The nanobody binder covers a largely helical surface of a MarR family transcriptional regulator from Imperialibacter, where leucine and valine side chains lie among polar and charged ones. All structures and binding outcomes here are computed predictions, and none comes from an experiment.

Target sequence: MQNKYGFLIEVASRQIKQAFQRKLQQSGTGLTVDQWVVLDKLSGGPKSQVQVVEAVYKDPPTVTRILDLLGRKNLVVRQADPNDRRKFSVGLTPLGQAVIAQLKPVVDEYRNQGWQGLTDEDYMHLHRVMTKIVHNFEMESAATLMNLTAISDEKAA

Starting binder: EVQLVESGGGLVQPGGSLTLSCAASGFTVSSYDMAWYRQAPGKKRELVAYIFSGGYIAYMDSVKGRFTISRDNAKNSVYLQMNSLRAEDTAVYYCAKLNDDGDKDDVEDRLYWGQGTLVTVSS

Computed backbone of the complex, before any changes:
Amino acid sequence: MQNKYGFLIEVASRQIKQAFQRKLQQSGTGLTVDQWVVLDKLSGGPKSQVQVVEAVYKDPPTVTRILDLLGRKNLVVRQADPNDRRKFSVGLTPLGQAVIAQLKPVVDEYRNQGWQGLTDEDYMHLHRVMTKIVHNFEMESAATLMNLTAISDEKAA
Amino acid sequence: EVQLVESGGGLVQPGGSLTLSCAASGFTVSSYDMAWYRQAPGKKRELVAYIFSGGYIAYMDSVKGRFTISRDNAKNSVYLQMNSLRAEDTAVYYCAKLNDDGDKDDVEDRLYWGQGTLVTVSS
């Protein structure tokens, strides 16, 4: 029983993502949850692609695909790093800023519905537990990523 | 051939109202993101209002609450209802269609533009 936390996390994550995706589909923007998360992280200002990868916790090829899709939707713009043309900075377009600002209250309402019946103490415990679990697997993942230079096996939603 | 023909511009007093129309041909307006941009003399062209193909609408802060973008799929047209007009709204207004060309870097290169219609708000 105690060693079944992975299944509980998977079910909760899947239910939360599915509910959010339904809200986004109803919005008419055509955004997926993963795309919205990238836009939300850019709302605080431009980021390098490395910073985006770190902020959204997805593999680099998946982030590249998302950024390409968002660029075609006129929501983000890429500019080459003036010091290294192989790196680039990503920022929101005026449309991207407007979408985030106008859609965020609707998204926040959805998030609050998911938190019904929970307390700030529950959040602090959840945050501590989840952060520890992620860090435990980050140490192992870092070692695995160092070995994966010969084999690409990373995949994301 | 894609064509966007704007109409409805003119001279209007501050506080007045005006409706711009954009008749589209060569594509179905509901299948593409559509927008209104404007360009005041000596200024850069700026987004005013945007309607996604799926129906979501975004407005720039300068016009939010005063302007309404809409589309009529039966007439293959996009409209901009402008209320409470101000002198700073004076500009050439352009209807725009988002091209699905992922190779372009500039936003303006990814948009197909109409000819524009002049709106003058005189004090």
């Amino acid at each position: 029983m105690q060693n079944k936390y992975g299944f509980l996390i998977e079910v909760a994550s899947r239910q939360i993502k599915q509910a959010f995706q339904r809200k986004l589909q109803q919005s008419g923007t055509g955004l997926t949850v993963d795309q919205w998360v990238v836009l939300d992280k850019l709302s605080g200002g431009p980021k390098s692609q490395v910073q985006v990868v770190e902020a959204v916790y997805k593999d680099p090829p998946t982030v590249t695909r998302i950024l390409d899709l968002l660029g075609r939707k006129n929501l983000v713009v890429r500019q080459a790093d003036p010091n290294d043309r192989r790196k680039f900075s990503v920022g929101l377009t005026p449309l991207g800023q407007a979408v985030i600002a106008q859609l965020k209250p609707v998204v926040d309402e959805y998030r609050n519905q998911g938190w019904q019946g929970l307390t700030d103490e529950d959040y602090m415990h959840l945050h501590r537990v989840m952060t520890k679990i992620v860090h435990n697997f980050e140490m192992e993942s870092a070692a695995t990523l160092m070995n994966l230079t010969a084999i690409s096996d990373e995949k994301a939603a | 051939e894609v064509q966007l023909v704007e109409s409805g511009g003119g001279l209007v007093q501050p506080g007045g109202s005006l409706t711009l129309s954009c008749a589209a041909s060569g594509f179905t307006v509901s299948s593409y993101d559509m927008a209104w941009y404007r360009q005041a003399p000596g200024k850069k062209r700026e987004l005013v209002a945007y309607i996604f193909s799926g129906g979501y609408i975004a407005y720039m802060d300068s016009v939010k609450g005063r302007f309404t973008i809409s589309r009529d799929n039966a007439k293959n047209s996009v409209y901009l209802q402008m209320n409470s007009l101000r002198a700073e709204d004076t500009a050439v207004y352009y209807c725009a269609k988002l091209n699905d060309d992922g190779d372009k870097d500039d936003v303006e290169d990814r948009l197909y533009w109409g000819q524009g219609t002049l709106v003058t708000v005189s004090s």

Residues are numbered sequentially along each chain, not by an antibody scheme. Every swap is made in the binder, on the running best, which is initially the starting design.

## Candidate 1: position 59

What does p.Tyr59Ile do in CDR2?

Predicted affinity decreases. Tyr59 hydrogen-bonds through its backbone to target Gln102, whereas the variant cannot be placed reliably on the target. Isoleucine has the same backbone atoms, so that bond alone does not explain the loss.

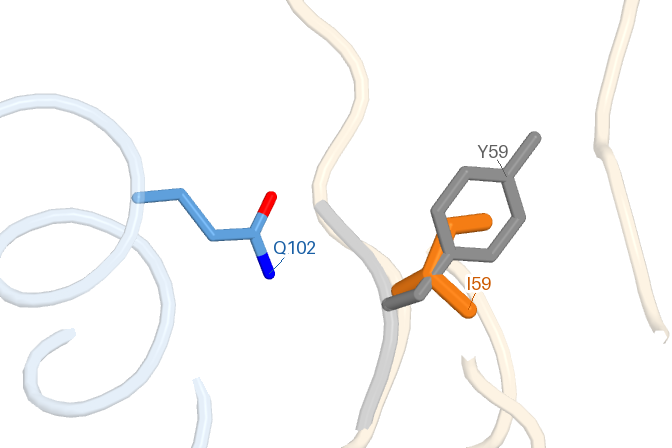
The p.Tyr59Ile swap beside target Gln102, with the old side chain gray, the new one orange and the target blue. Only one of the repeated predictions is pictured each time, with dashes for its possible hydrogen bonds; only those that persist from model to model count as bonds in the text.

## Candidate 2: position 56

How does p.Tyr56Met fare?

It comes out behind in the prediction. In CDR2, Tyr56 rests against target Ser27, Gly28, Thr29 and Leu103; with methionine, the binding geometry is uncertain. A flexible chain may cover this patch less well than a flat ring.

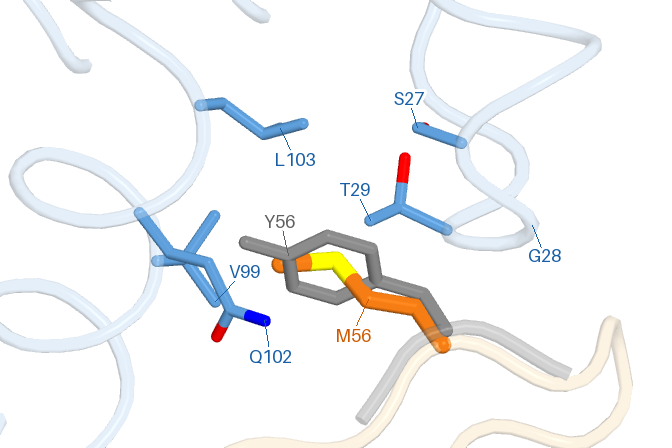
The p.Tyr56Met swap among target Ser27 to Thr29, Val99, Gln102 and Leu103.

## Candidate 3: position 56

And p.Tyr56Arg at the same site?

Predicted affinity is far lower than for the running best, and no dependable pose emerges. Arginine removes the ring and adds a charge, which probably sits poorly against target Leu103.

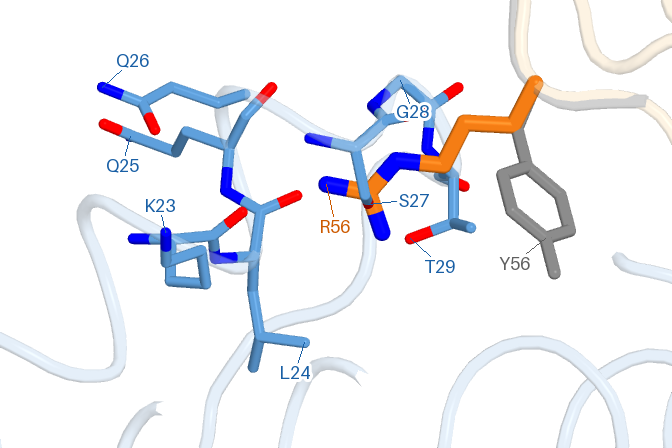
The p.Tyr56Arg variant overlaid on the earlier pose, with target Lys23 to Thr29.

## Candidate 4: position 110

What follows from p.Arg110Ser in CDR3?

The variant is predicted to bind much more weakly. Arg110 donates a hydrogen bond to the backbone of target Gly71. Serine is probably too short to reach, though its own contacts remain unresolved.

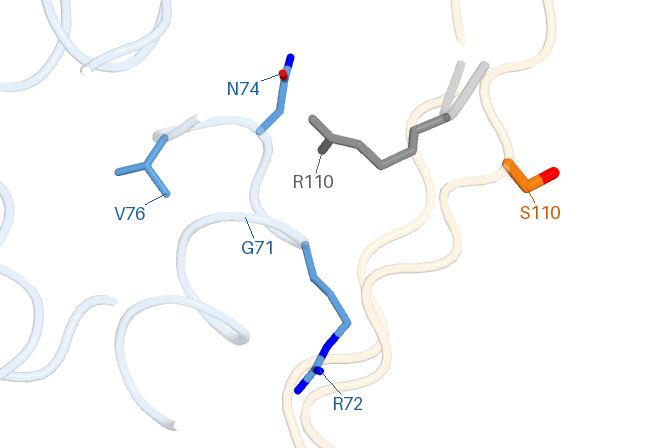
The p.Arg110Ser variant on the earlier pose, near target Gly71, Arg72, Asn74 and Val76.

## Candidate 5: position 52

What is the effect of p.Phe52Asn in CDR2?

Predicted affinity decreases sharply. Phe52 nestles against target Thr29, Leu75, Leu95 and Val99, a mostly nonpolar cluster. The variant has no trustworthy pose, plausibly because small, polar asparagine cannot replace that packing.

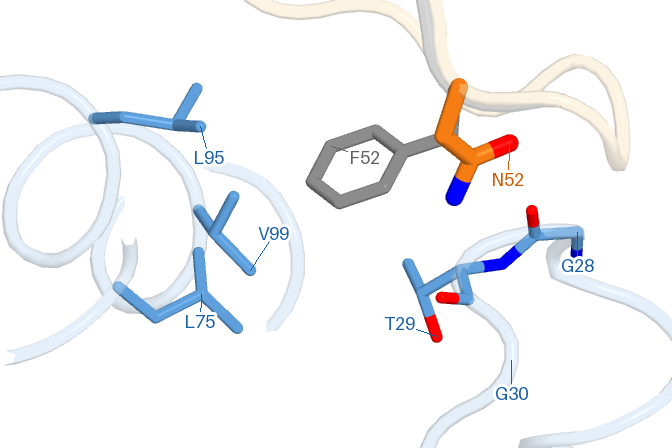
The p.Phe52Asn variant on the earlier pose, with target Thr29, Leu75, Leu95 and Val99.

## Candidate 6: position 50

Where does p.Tyr50Asn stand against the running best?

Its predicted affinity is lower. Tyr50, also in CDR2, leans on target Leu95, and with asparagine the binder's placement becomes unclear. The ring likely supplies a surface that a short amide lacks.

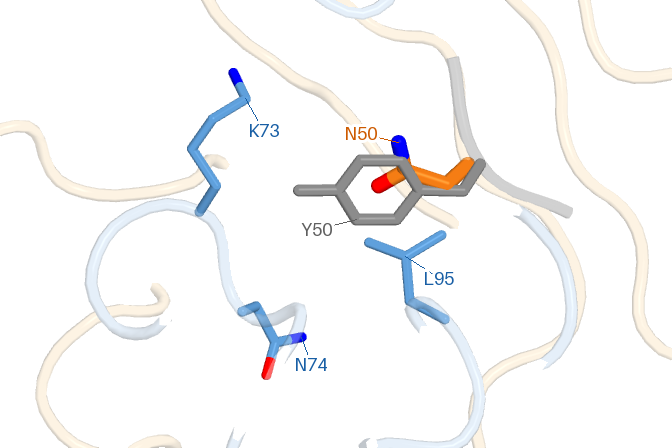
The p.Tyr50Asn swap near target Lys73, Asn74 and Leu95.

## Candidate 7: positions 50 and 102

What happens with p.Tyr50Arg + p.Gly102Phe?

The pair comes out far behind in the prediction. Beforehand, Tyr50 meets target Leu95 and CDR3's Gly102 grazes target Arg72; afterward, no contacts can be assigned with confidence. The new charge, the added bulk or both could be responsible.

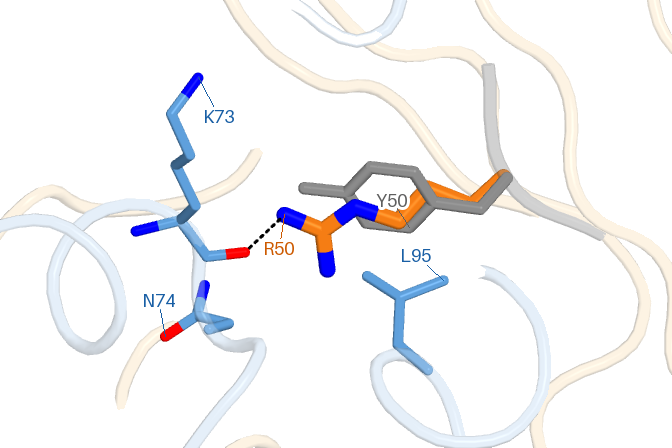
The p.Tyr50Arg swap with target Lys73, Asn74 and Leu95.

## Candidate 8: position 110

How does p.Arg110Leu compare?

It is predicted to bind more weakly, with no well-defined pose. Leucine's side chain cannot make arginine's hydrogen bond to target Gly71, which suggests that this site needs a donor as well as reach.

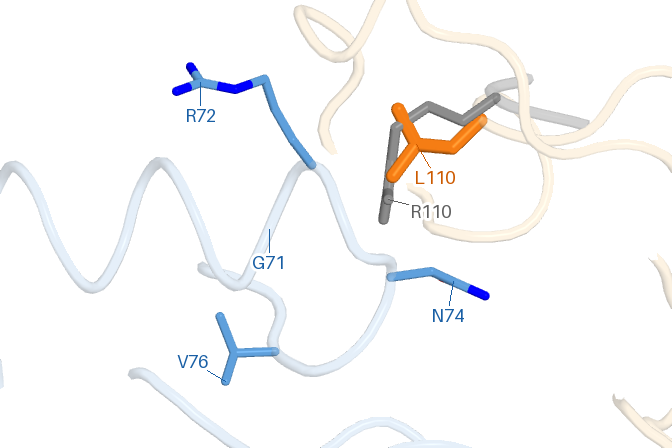
The p.Arg110Leu swap beside target Gly71, Arg72, Asn74 and Val76.

## Candidate 9: position 50

What does p.Tyr50Leu bring?

Predicted affinity is much lower, so the starting design remains the running best. No reliable arrangement replaces the contact between Tyr50 and target Leu95. Since leucine loses as asparagine does, aromatic shape seems to matter more than hydrophobicity alone.

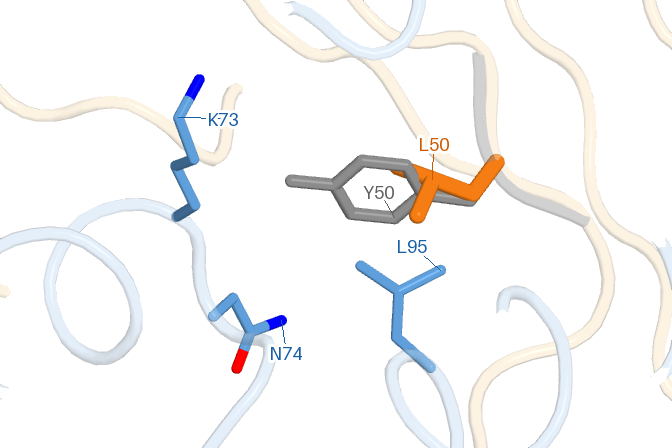
The p.Tyr50Leu variant on the earlier pose, near target Lys73, Asn74 and Leu95.

## Candidate 10: position 103

What comes of p.Asp103Phe in CDR3?

Predicted affinity increases greatly, and this becomes the running best. Asp103 has no consistent partner, whereas Phe103 lies against target Asp68, Gly71 and Arg78. The ring plausibly buries more surface while removing a negative charge near target Asp68.

Elsewhere, binder Asp105 gains a salt bridge to target Arg78, and binder Tyr56 and the Ile57 backbone gain hydrogen bonds to target Gln102. Binder Val107 loses its packing against target Asn74.

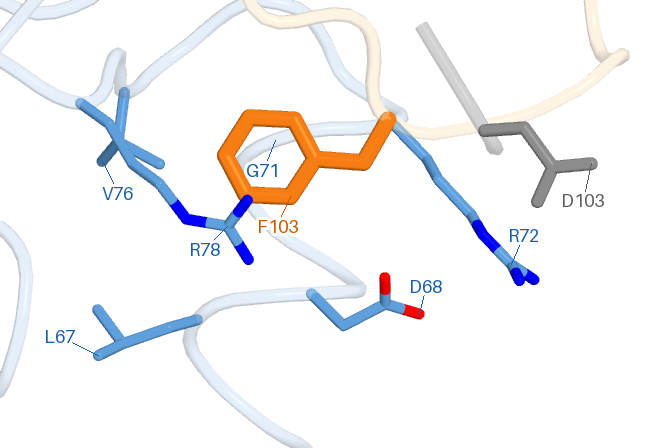
The p.Asp103Phe swap, with the old binder overlaid on the new pose, among target Leu67, Asp68, Gly71 and Arg78.

## Candidate 11: positions 54 and 110

How does p.Gly54Gln + p.Arg110Val turn out?

It is predicted to bind far more weakly. Gly54 only brushes target Gly28, while Gln54 presses against it and bonds to the target's Gly30 backbone. Val110 touches target Asn74 but gives up arginine's hydrogen bonds to that residue and to the backbone of target Gly71 and Val76.

Binder Tyr56 and Ile57 also lose their bonds to target Gln102, although new contacts form with target Gly28, Asp68 and Arg72. Earlier swaps make the loss of Arg110 a likely cause, but neither change is isolated.

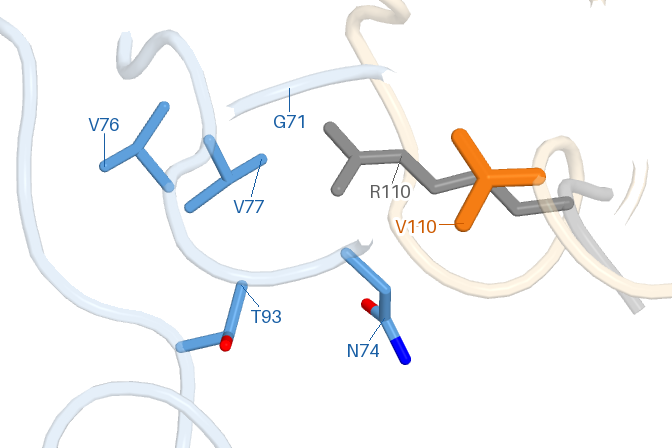
The p.Arg110Val swap with target Gly71, Asn74, Val76, Val77 and Thr93.

## Candidate 12: position 57

Which way does p.Ile57Arg move the prediction?

Predicted affinity decreases. The backbone bond to target Gln102 survives, and binder Lys64 gains contact there. Farther off, binder Phe103 trades target Asp68 for Val77, and binder Asp105 loses its salt bridge to target Arg78. The cost may therefore be indirect.

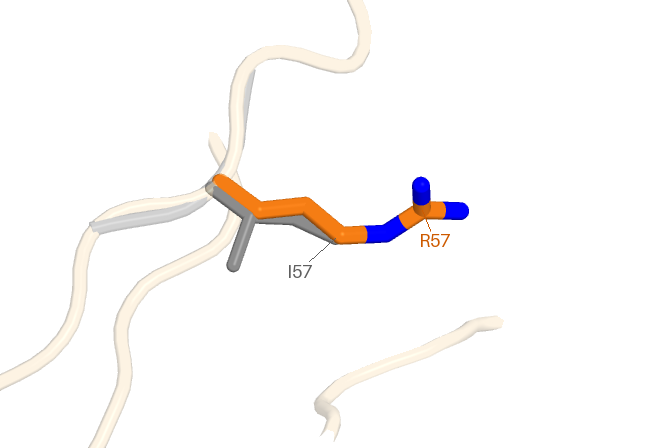
The p.Ile57Arg swap, with no target residue near enough to draw.

## Candidate 13: position 58

What does p.Ala58Val change?

Predicted affinity is higher, and the swap is carried forward. Ala58 scarcely reaches target Leu95, Ala98 and Gln102, while Val58 sits against Leu95 and Ala98. Its extra methyl groups probably fill a small nonpolar gap beside this helix.

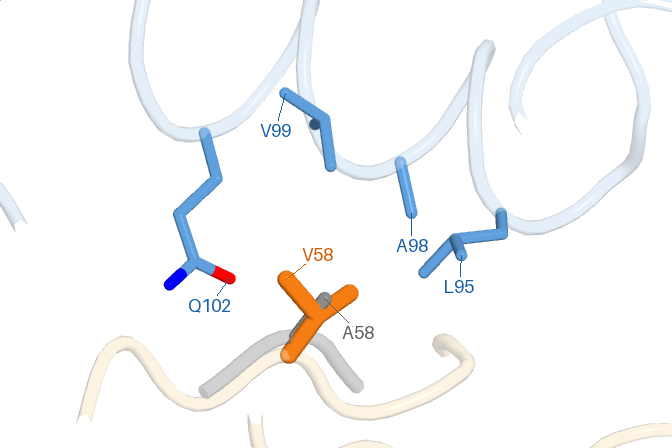
The p.Ala58Val swap near target Leu95, Ala98, Val99 and Gln102.

## Candidate 14: position 33

How does p.Asp33Thr in CDR1 fare?

It comes out far behind in the prediction. Asp33 only skims target Lys73, yet the threonine variant lacks a credible pose. Lost charge attraction is possible, but so light a contact does not explain the size of the drop.

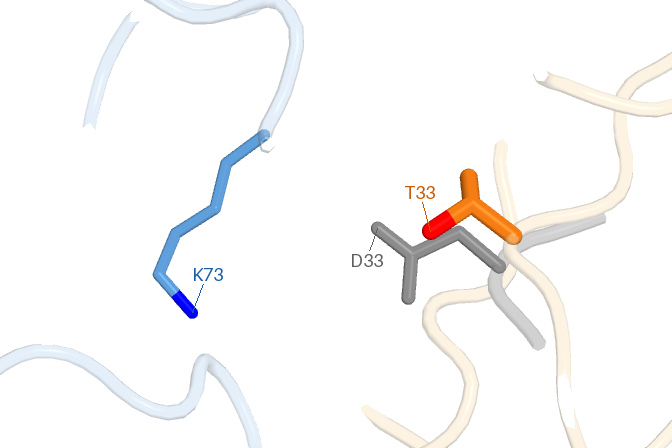
The p.Asp33Thr swap beside target Lys73.

## Candidate 15: positions 56 and 57

What results from p.Tyr56Phe + p.Ile57Leu?

The pair is predicted to bind more tightly, and both swaps are kept. Phe56 preserves the packing against target Ser27, Gly28, Thr29, Gln102 and Leu103. Both positions lose their hydrogen bonds to target Gln102, which Leu57 merely grazes, while binder Phe103 gains a backbone hydrogen bond to target Arg78. The tyrosine hydroxyl appears dispensable, but neither swap can be credited alone.

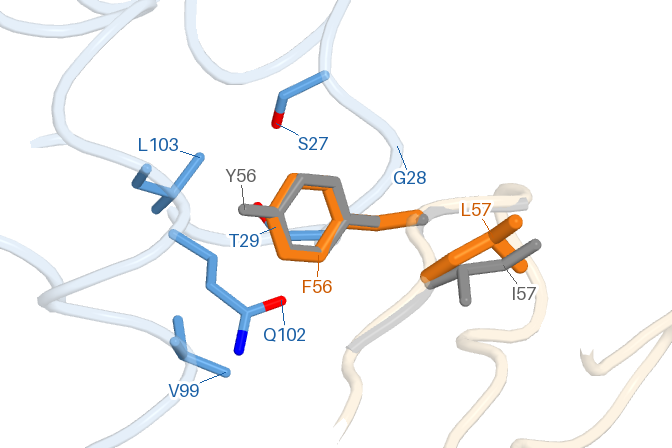
The p.Tyr56Phe + p.Ile57Leu swaps among target Ser27 to Thr29, Val99, Gln102 and Leu103.

## What this target wants

The overall best is candidate 15, carrying p.Tyr56Phe + p.Ile57Leu + p.Ala58Val + p.Asp103Phe. Its interface is confidently modelled, and its predicted affinity is far higher than the starting design's.

Final binder: EVQLVESGGGLVQPGGSLTLSCAASGFTVSSYDMAWYRQAPGKKRELVAYIFSGGFLVYMDSVKGRFTISRDNAKNSVYLQMNSLRAEDTAVYYCAKLNDDGFKDDVEDRLYWGQGTLVTVSS

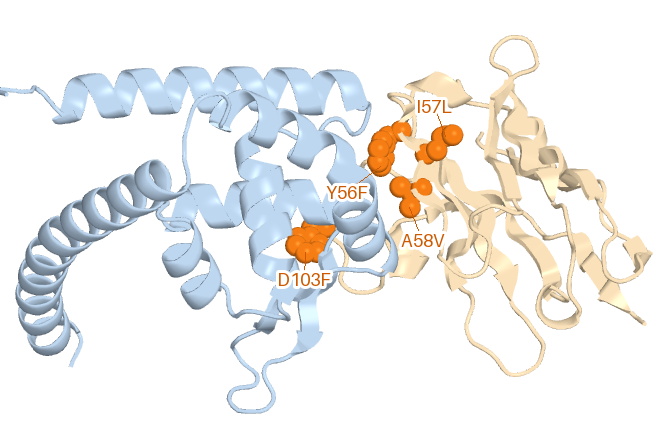
The final complex, with the target pale blue, the binder pale orange and side chains that differ from the start as orange spheres.

In the binder's CDR2, the predictions favor aromatic rings at 50, 52 and 56, covering target Leu95, Val99, Leu103 and the Ser27 to Thr29 stretch, with a compact valine at 58. In CDR3, they favor phenylalanine at 103 against the target helix and strand bearing Asp68 and Arg78, and arginine at 110 to hydrogen-bond with the target backbone. Binder Asp100 and Asp105 form modelled salt bridges to target Arg72 and Arg78, though neither is varied.

The predictions disfavor replacing the CDR2 rings with polar, charged or aliphatic side chains, shortening Arg110, or putting arginine at 57. They also favor keeping binder Asp33 and Tyr59, however modest their side-chain contacts look.